Researcher: This site on an acyl-CoA thioesterase from Lujinxingiaceae mixes exposed aromatic and aliphatic side chains with charged ones. A binder has to cover the greasy parts while giving the nearby charges partners or access to water.

The target: MNKNSPFQIEITVRGYELDAFNHVNHAVYLQYFEHARWMAFKELGLDALSEAGLAFVVRRAAVDYFEPARLFDELYVRLWIERAGTTSLTFGQDLVRKNDQQVLALAEIVAVCIGANGRPHPLPQQWKQAS

The starting nanobody: EVQLQESGGGLVQAGGSLRLSCAASGSISSDYNMGWYRQAPGKQREVVAVISSRDRTAYVDSVKGRFTISRDNAKNTVYLQMNSLKPEDTAVYYCNVKRAGYGGKSEWGKGTLVTVSS

The predicted pose of the binder on its target:
Amino acid sequence: MNKNSPFQIEITVRGYELDAFNHVNHAVYLQYFEHARWMAFKELGLDALSEAGLAFVVRRAAVDYFEPARLFDELYVRLWIERAGTTSLTFGQDLVRKNDQQVLALAEIVAVCIGANGRPHPLPQQWKQAS
Amino acid sequence: EVQLQESGGGLVQAGGSLRLSCAASGSISSDYNMGWYRQAPGKQREVVAVISSRDRTAYVDSVKGRFTISRDNAKNTVYLQMNSLKPEDTAVYYCNVKRAGYGGKSEWGKGTLVTVSS
Repeated sequence: MNKNSPFQIEITVRGYELDAFNHVNHAVYLQYFEHARWMAFKELGLDALSEAGLAFVVRRAAVDYFEPARLFDELYVRLWIERAGTTSLTFGQDLVRKNDQQVLALAEIVAVCIGANGRPHPLPQQWKQAS
Repeated sequence: EVQLQESGGGLVQAGGSLRLSCAASGSISSDYNMGWYRQAPGKQREVVAVISSRDRTAYVDSVKGRFTISRDNAKNTVYLQMNSLKPEDTAVYYCNVKRAGYGGKSEWGKGTLVTVSS
């Protein structure tokens, strides 16, 4: 998956996600981004990671906010691989409103593959070839 | 207070190119997100491209690979390079600036007309 062919999920904004200004709370955008990563792991069949005792942990998250989401907005949450290092993946993600295609946010997420001992571990080869 | 002026619109043949510019008359620090939007007759204004204060970009799918947004903070200017233009790109193009961070207020330009003939 790359920026031109990203993994994608849909979310409809719920009332409990709103702040006092009737906008989705800025921290909830991180939850939308995380959910998309979980759904991608589920769809890609990551049994090899689980069987090898491997997991990803987020080392860094950066978000640029452009526009607020509001109640009942239908959103695409998109995900692609920006780069793969020896032990890390840098994910690109965005949040787009479906009806007007407005870009609401852009994110860069750095995740590190860790082994059962909690230390960095080389990426499985299938992640290095996700182009 | 920021005032915005677009330029570079006009009539162009399909397949041609245009470069839009949007100059800000007020002080724009590196704290601003910027974007280009367009509105065709009888349609709602839609996003074309955005660029964050950290130079991260995003595009509506219909223009990916054809349009490039950029900014020059020293000149307080945002640009839209439009290549491989199609009749469907015909619209009034508006620039937008908004202070970065959650909850910033948008300032809009007056728009520049782009007409793409077949």

Modeller: The structures and binding effects here are plausible, but all are computed, not measured. Numbering runs sequentially along each chain, without an antibody scheme.

At the start, binder N33, V50 and S52 gather around target F66. Binder R56 forms salt bridges with target D64 and E108, binder K98 with target E67, and binder D61 with target R78. Each step edits the best design so far, the incumbent, and is judged against it.

Researcher: How do you rate N33→H, in CDR1?

Modeller: Harmful to predicted binding, most likely. Asparagine hydrogen-bonds to the backbone of target Y65 and rests against F66. With histidine, the binder has no reliable placement, perhaps because the ring cannot reproduce that close fit.

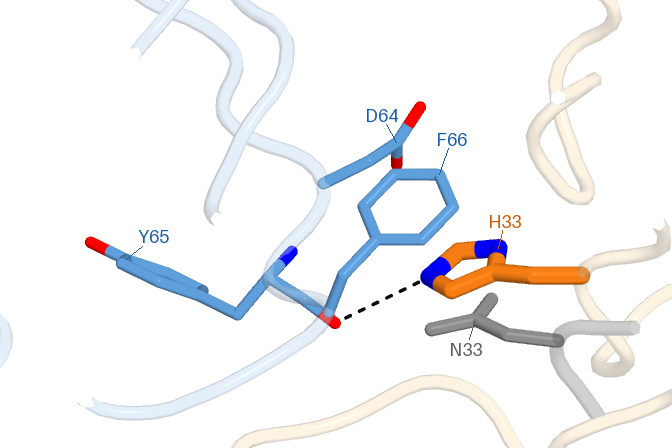
N33→H near target D64, Y65 and F66, with the old side chain gray, the new one orange and target residues blue. Each close-up shows one of several predicted models, with close polar atoms joined by dashes; the text follows the consensus of the predictions, so the two can differ.

Researcher: Does the variant with T57→D and Y102→M hold the target more tightly?

Modeller: Seemingly yes, in the prediction, and it becomes the incumbent. In CDR2, position 57 loses a backbone hydrogen bond to target K3 and only grazes K3 and L106. In CDR3, tyrosine bonded to the backbone of target V24 and lay against H26 and Y65, whereas methionine meets Y29, Y65 and P68. A flexible nonpolar chain may suit those rings, but neither edit can be credited alone.

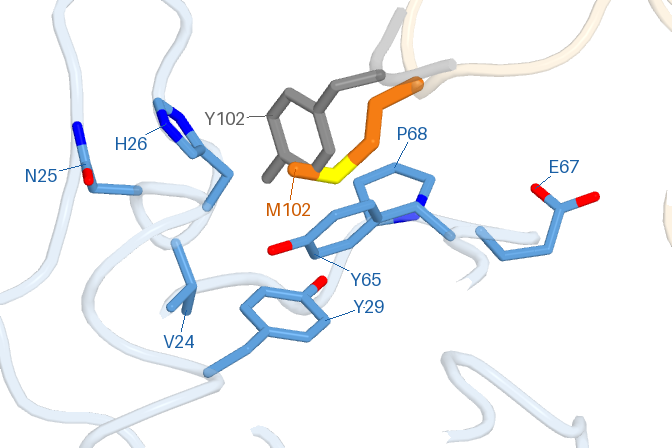
Y102→M among target V24, H26, Y29, Y65 and P68.

Researcher: Could D57→V weaken the interaction?

Modeller: Yes, it is predicted to, so D57 stays. Both residues merely brush target K3 and L106, so the contacts don't explain the loss.

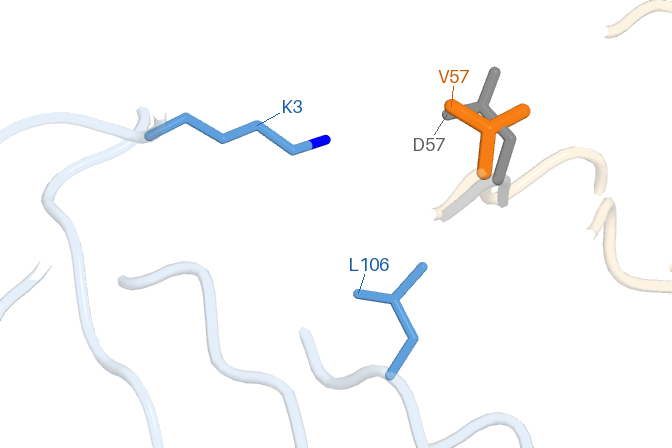
D57→V beside target K3 and L106.

Researcher: Rate S52→Q together with A58→F, both in CDR2.

Modeller: Very harmful, by prediction. Serine hydrogen-bonds to target D64 and fits against D64 and F66, while alanine touches target V103. The variant finds no dependable binding position. Both edits add bulk, and either could be responsible.

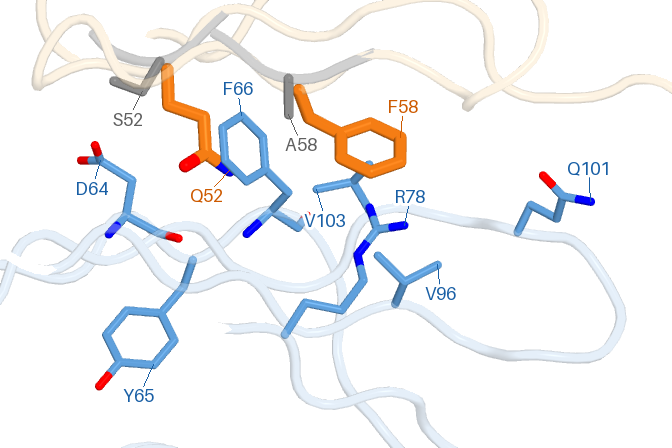
S52→Q and A58→F laid onto the incumbent's pose, near target D64, F66, V96 and V103.

Researcher: Does N33→I give a tighter hold?

Modeller: Seemingly not; the modelled grip loosens sharply, and the binder's placement becomes uncertain. Isoleucine's side chain cannot hydrogen-bond to the backbone of target Y65. Since polar histidine also loses, asparagine's shape probably matters along with its polarity.

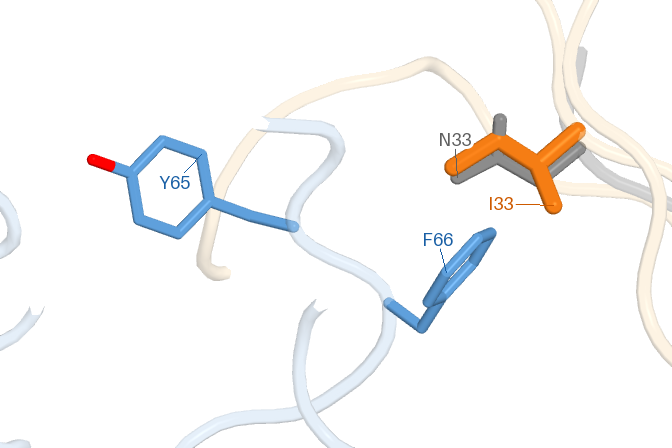
N33→I beside target Y65 and F66.

Researcher: Could I51→F with R54→D weaken binding?

Modeller: Yes, a large loss is expected. In the incumbent's CDR2, I51 only skims target F66, and R54 only skims target D64, yet the variant has no convincing bound arrangement. Phenylalanine might distort the loop, or aspartate might repel target D64, but such faint contacts cannot settle it.

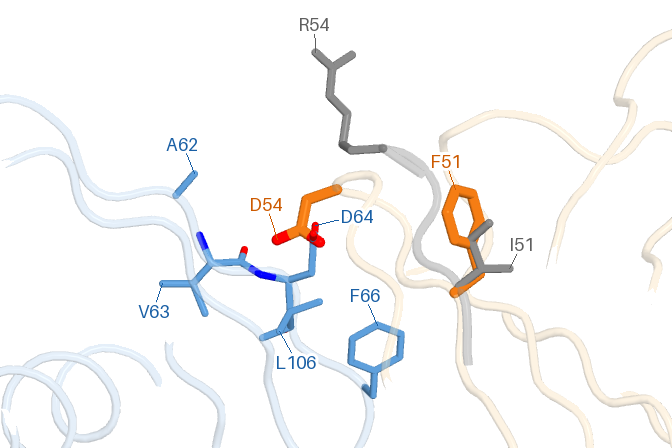
I51→F and R54→D laid onto the incumbent's pose, near target D64 and F66.

Researcher: How does S52→N rate?

Modeller: Most likely very harmful to computed binding. Serine's hydroxyl bonds to target D64 right beside F66, and with asparagine no trustworthy complex emerges. Asparagine can hydrogen-bond too, so the likelier trouble is lack of room.

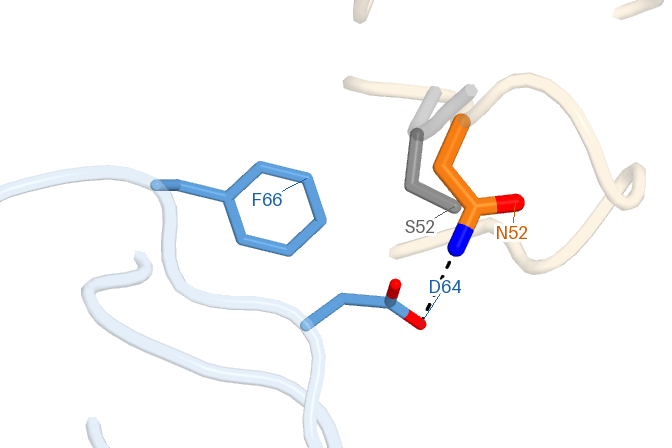
S52→N beside target D64 and F66.

Researcher: Does the R56→P variant hold on more tightly?

Modeller: Seemingly not; its predicted grip is far looser. In the incumbent, this CDR2 arginine lies along target D64 and L106 and forms a salt bridge with D64. Proline removes the charge and constrains the backbone, either of which could explain why the binding mode is left unresolved.

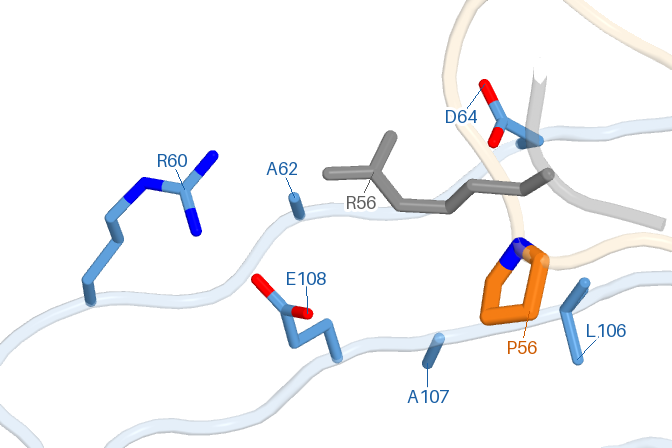
R56→P laid onto the incumbent's pose, near target D64, L106 and E108.

Researcher: Could R56→H weaken the interaction?

Modeller: Yes, the prediction is weaker. Histidine still contacts target L106, but offers D64 a hydrogen bond in place of the salt bridge. Being mostly uncharged, it probably suits this acidic spot less well.

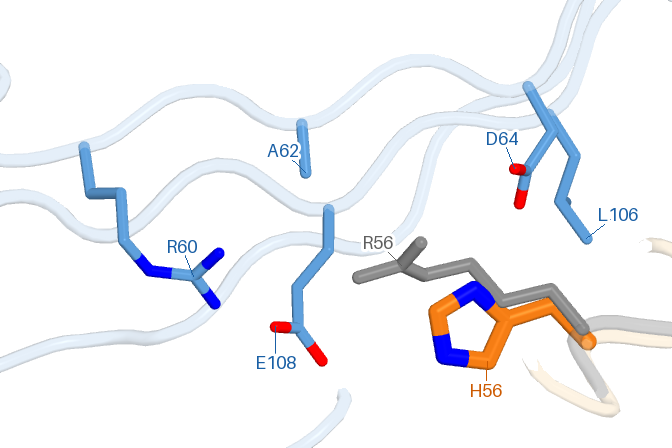
R56→H near target D64, L106 and E108.

Researcher: Rate R56→K.

Modeller: Neutral for predicted binding, most likely, so R56 stays. Lysine gives up arginine's contacts with target D64 and L106 but forms a salt bridge with E108. Together, the edits here suggest that positive charge matters more than which acid receives it.

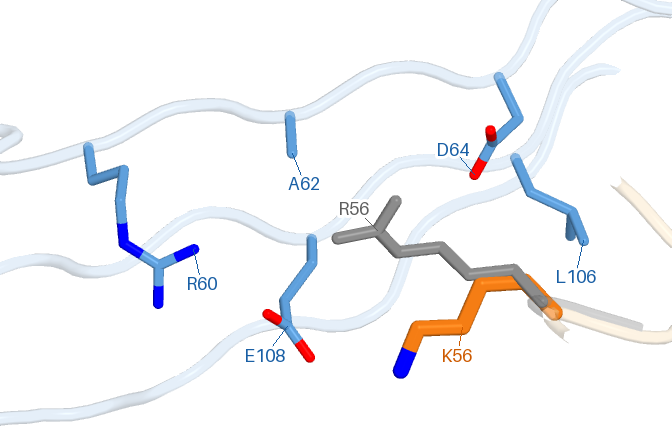
R56→K near target D64, L106 and E108.

Researcher: Does G101→I, in CDR3, tighten the hold?

Modeller: Seemingly not; the computed grip loosens. Glycine lightly touches target Y65 and F66, while isoleucine finds no lasting partner. New contacts from binder V47 to target Q101 and binder R54 to target D64 don't compensate. The loop may need glycine's small size or flexibility.

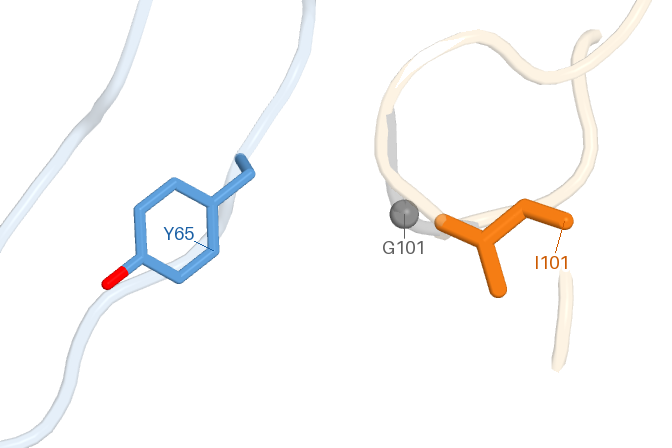
G101→I beside target Y65.

Researcher: Could K98→Y, also in CDR3, weaken binding?

Modeller: Yes, severely, according to the prediction. Lysine hydrogen-bonds to the backbone of target F66 and pairs with E67. The tyrosine variant cannot be placed with confidence, plausibly because a neutral, rigid ring cannot do both jobs.

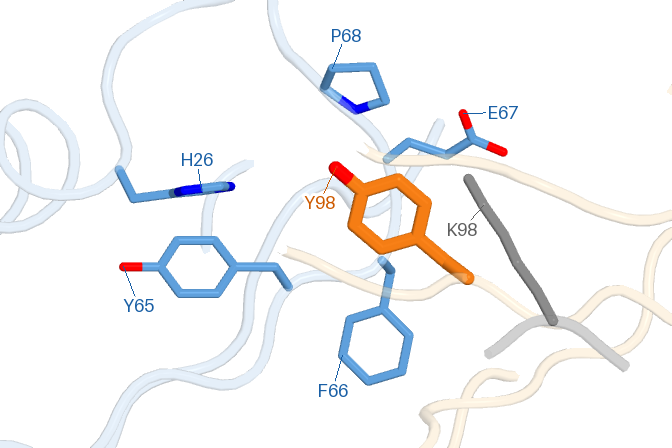
K98→Y near target F66, E67 and P68.

Researcher: What is your rating of A58→S?

Modeller: Most likely harmful, as modelled. Alanine's contact with target V103 gives way to a hydrogen bond with D94 and contact with L106, and binder V47 meets target Q101. The new bond may not repay the cost of stripping water from a hydroxyl in a partly greasy patch.

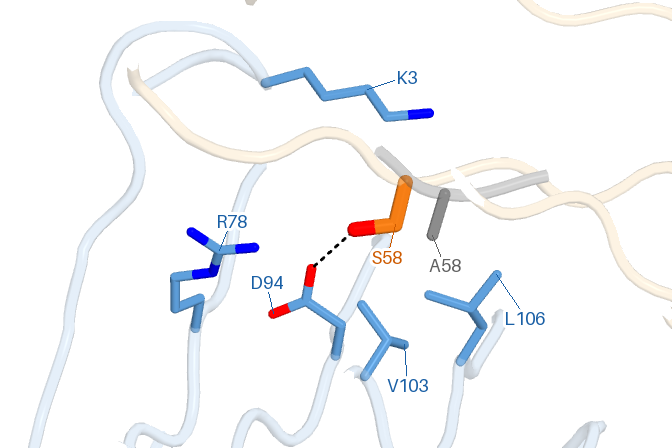
A58→S among target D94, V103 and L106.

Researcher: Does the G103→Y variant hold the target more tightly?

Modeller: Seemingly yes; predicted binding improves, making this the incumbent. Glycine had no stable contact, whereas tyrosine reaches from CDR3 to hydrogen-bond with target D19 and lie against F21 and H23. Binder G101 also gains a backbone-to-backbone hydrogen bond with target Y65, and binder V47 touches target Q101. The ring probably helps by widening the interface.

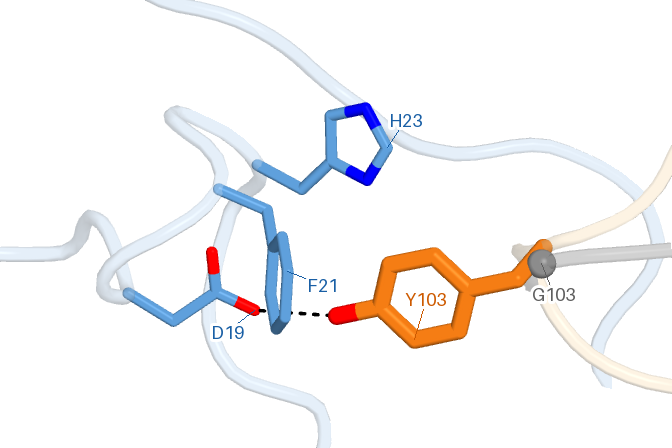
G103→Y with target D19, F21 and H23.

Researcher: Could A58→F alone weaken the interaction?

Modeller: Unlikely; it is expected to strengthen it, and the edit is kept. In this incumbent, alanine touches target V103 and L106, and phenylalanine extends that to D94 and V96. Binder K64 gains a hydrogen bond to the backbone of target K3.

There are costs: binder N33 loses its bond to target Y65, binder Y103 its bond to target D19, and binder K98 its packing against target E67, though that salt bridge remains. Fuller coverage of the greasy patch seems to outweigh them. This also points to S52→Q as the trouble in the earlier pair, although the background now differs.

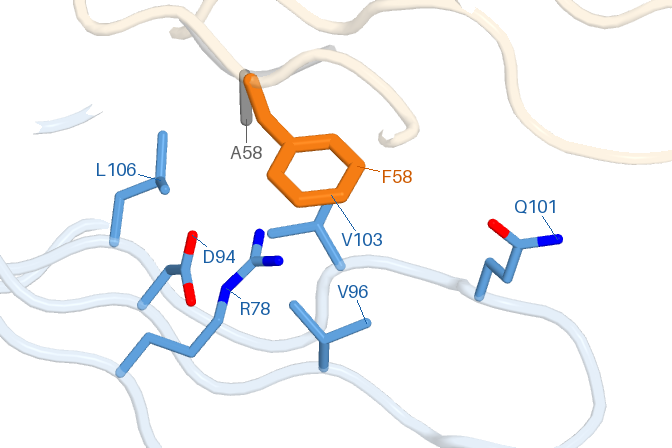
A58→F among target D94, V96, V103 and L106.

Researcher: Which design is best overall?

Modeller: The one carrying T57→D, A58→F, Y102→M and G103→Y. It is predicted to bind far better than the start, with a confidently modelled interface.

Its sequence: EVQLQESGGGLVQAGGSLRLSCAASGSISSDYNMGWYRQAPGKQREVVAVISSRDRDFYVDSVKGRFTISRDNAKNTVYLQMNSLKPEDTAVYYCNVKRAGMYGKSEWGKGTLVTVSS

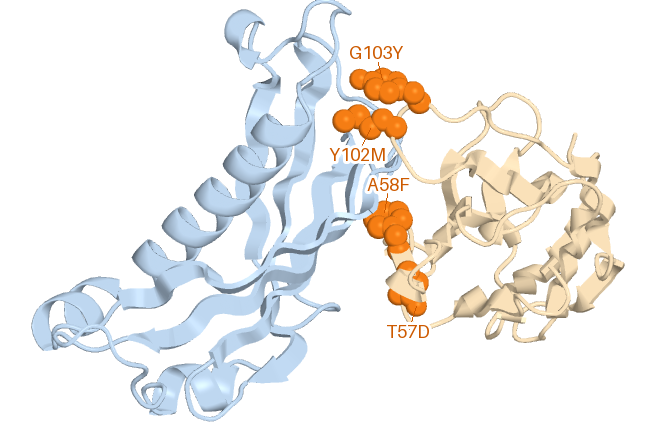
The final complex, with the target pale blue, the binder pale orange and side chains that differ from the start as orange spheres.

Researcher: What does this target want from a binder?

Modeller: The predictions favor compact polar residues at binder 33 and 52, asparagine and serine, beside target F66. They favor positive charge facing the acids: arginine or lysine at binder 56 for target D64 or E108, and lysine at binder 98 for target E67. Glycine suits binder 101, whose backbone pairs with that of target Y65.

Larger side chains are favored around that core, with binder F58 over target V96, V103 and L106, and binder Y103 against target H23 and P68. Binder M102, among the target's rings, and binder D57, which ends up salt-bridged to target K3, are supported as a pair.

The predictions argue against bulk at binder 33, 52 and 101, losing the charge at 56 or 98, valine at 57, serine at 58, and I51→F combined with R54→D.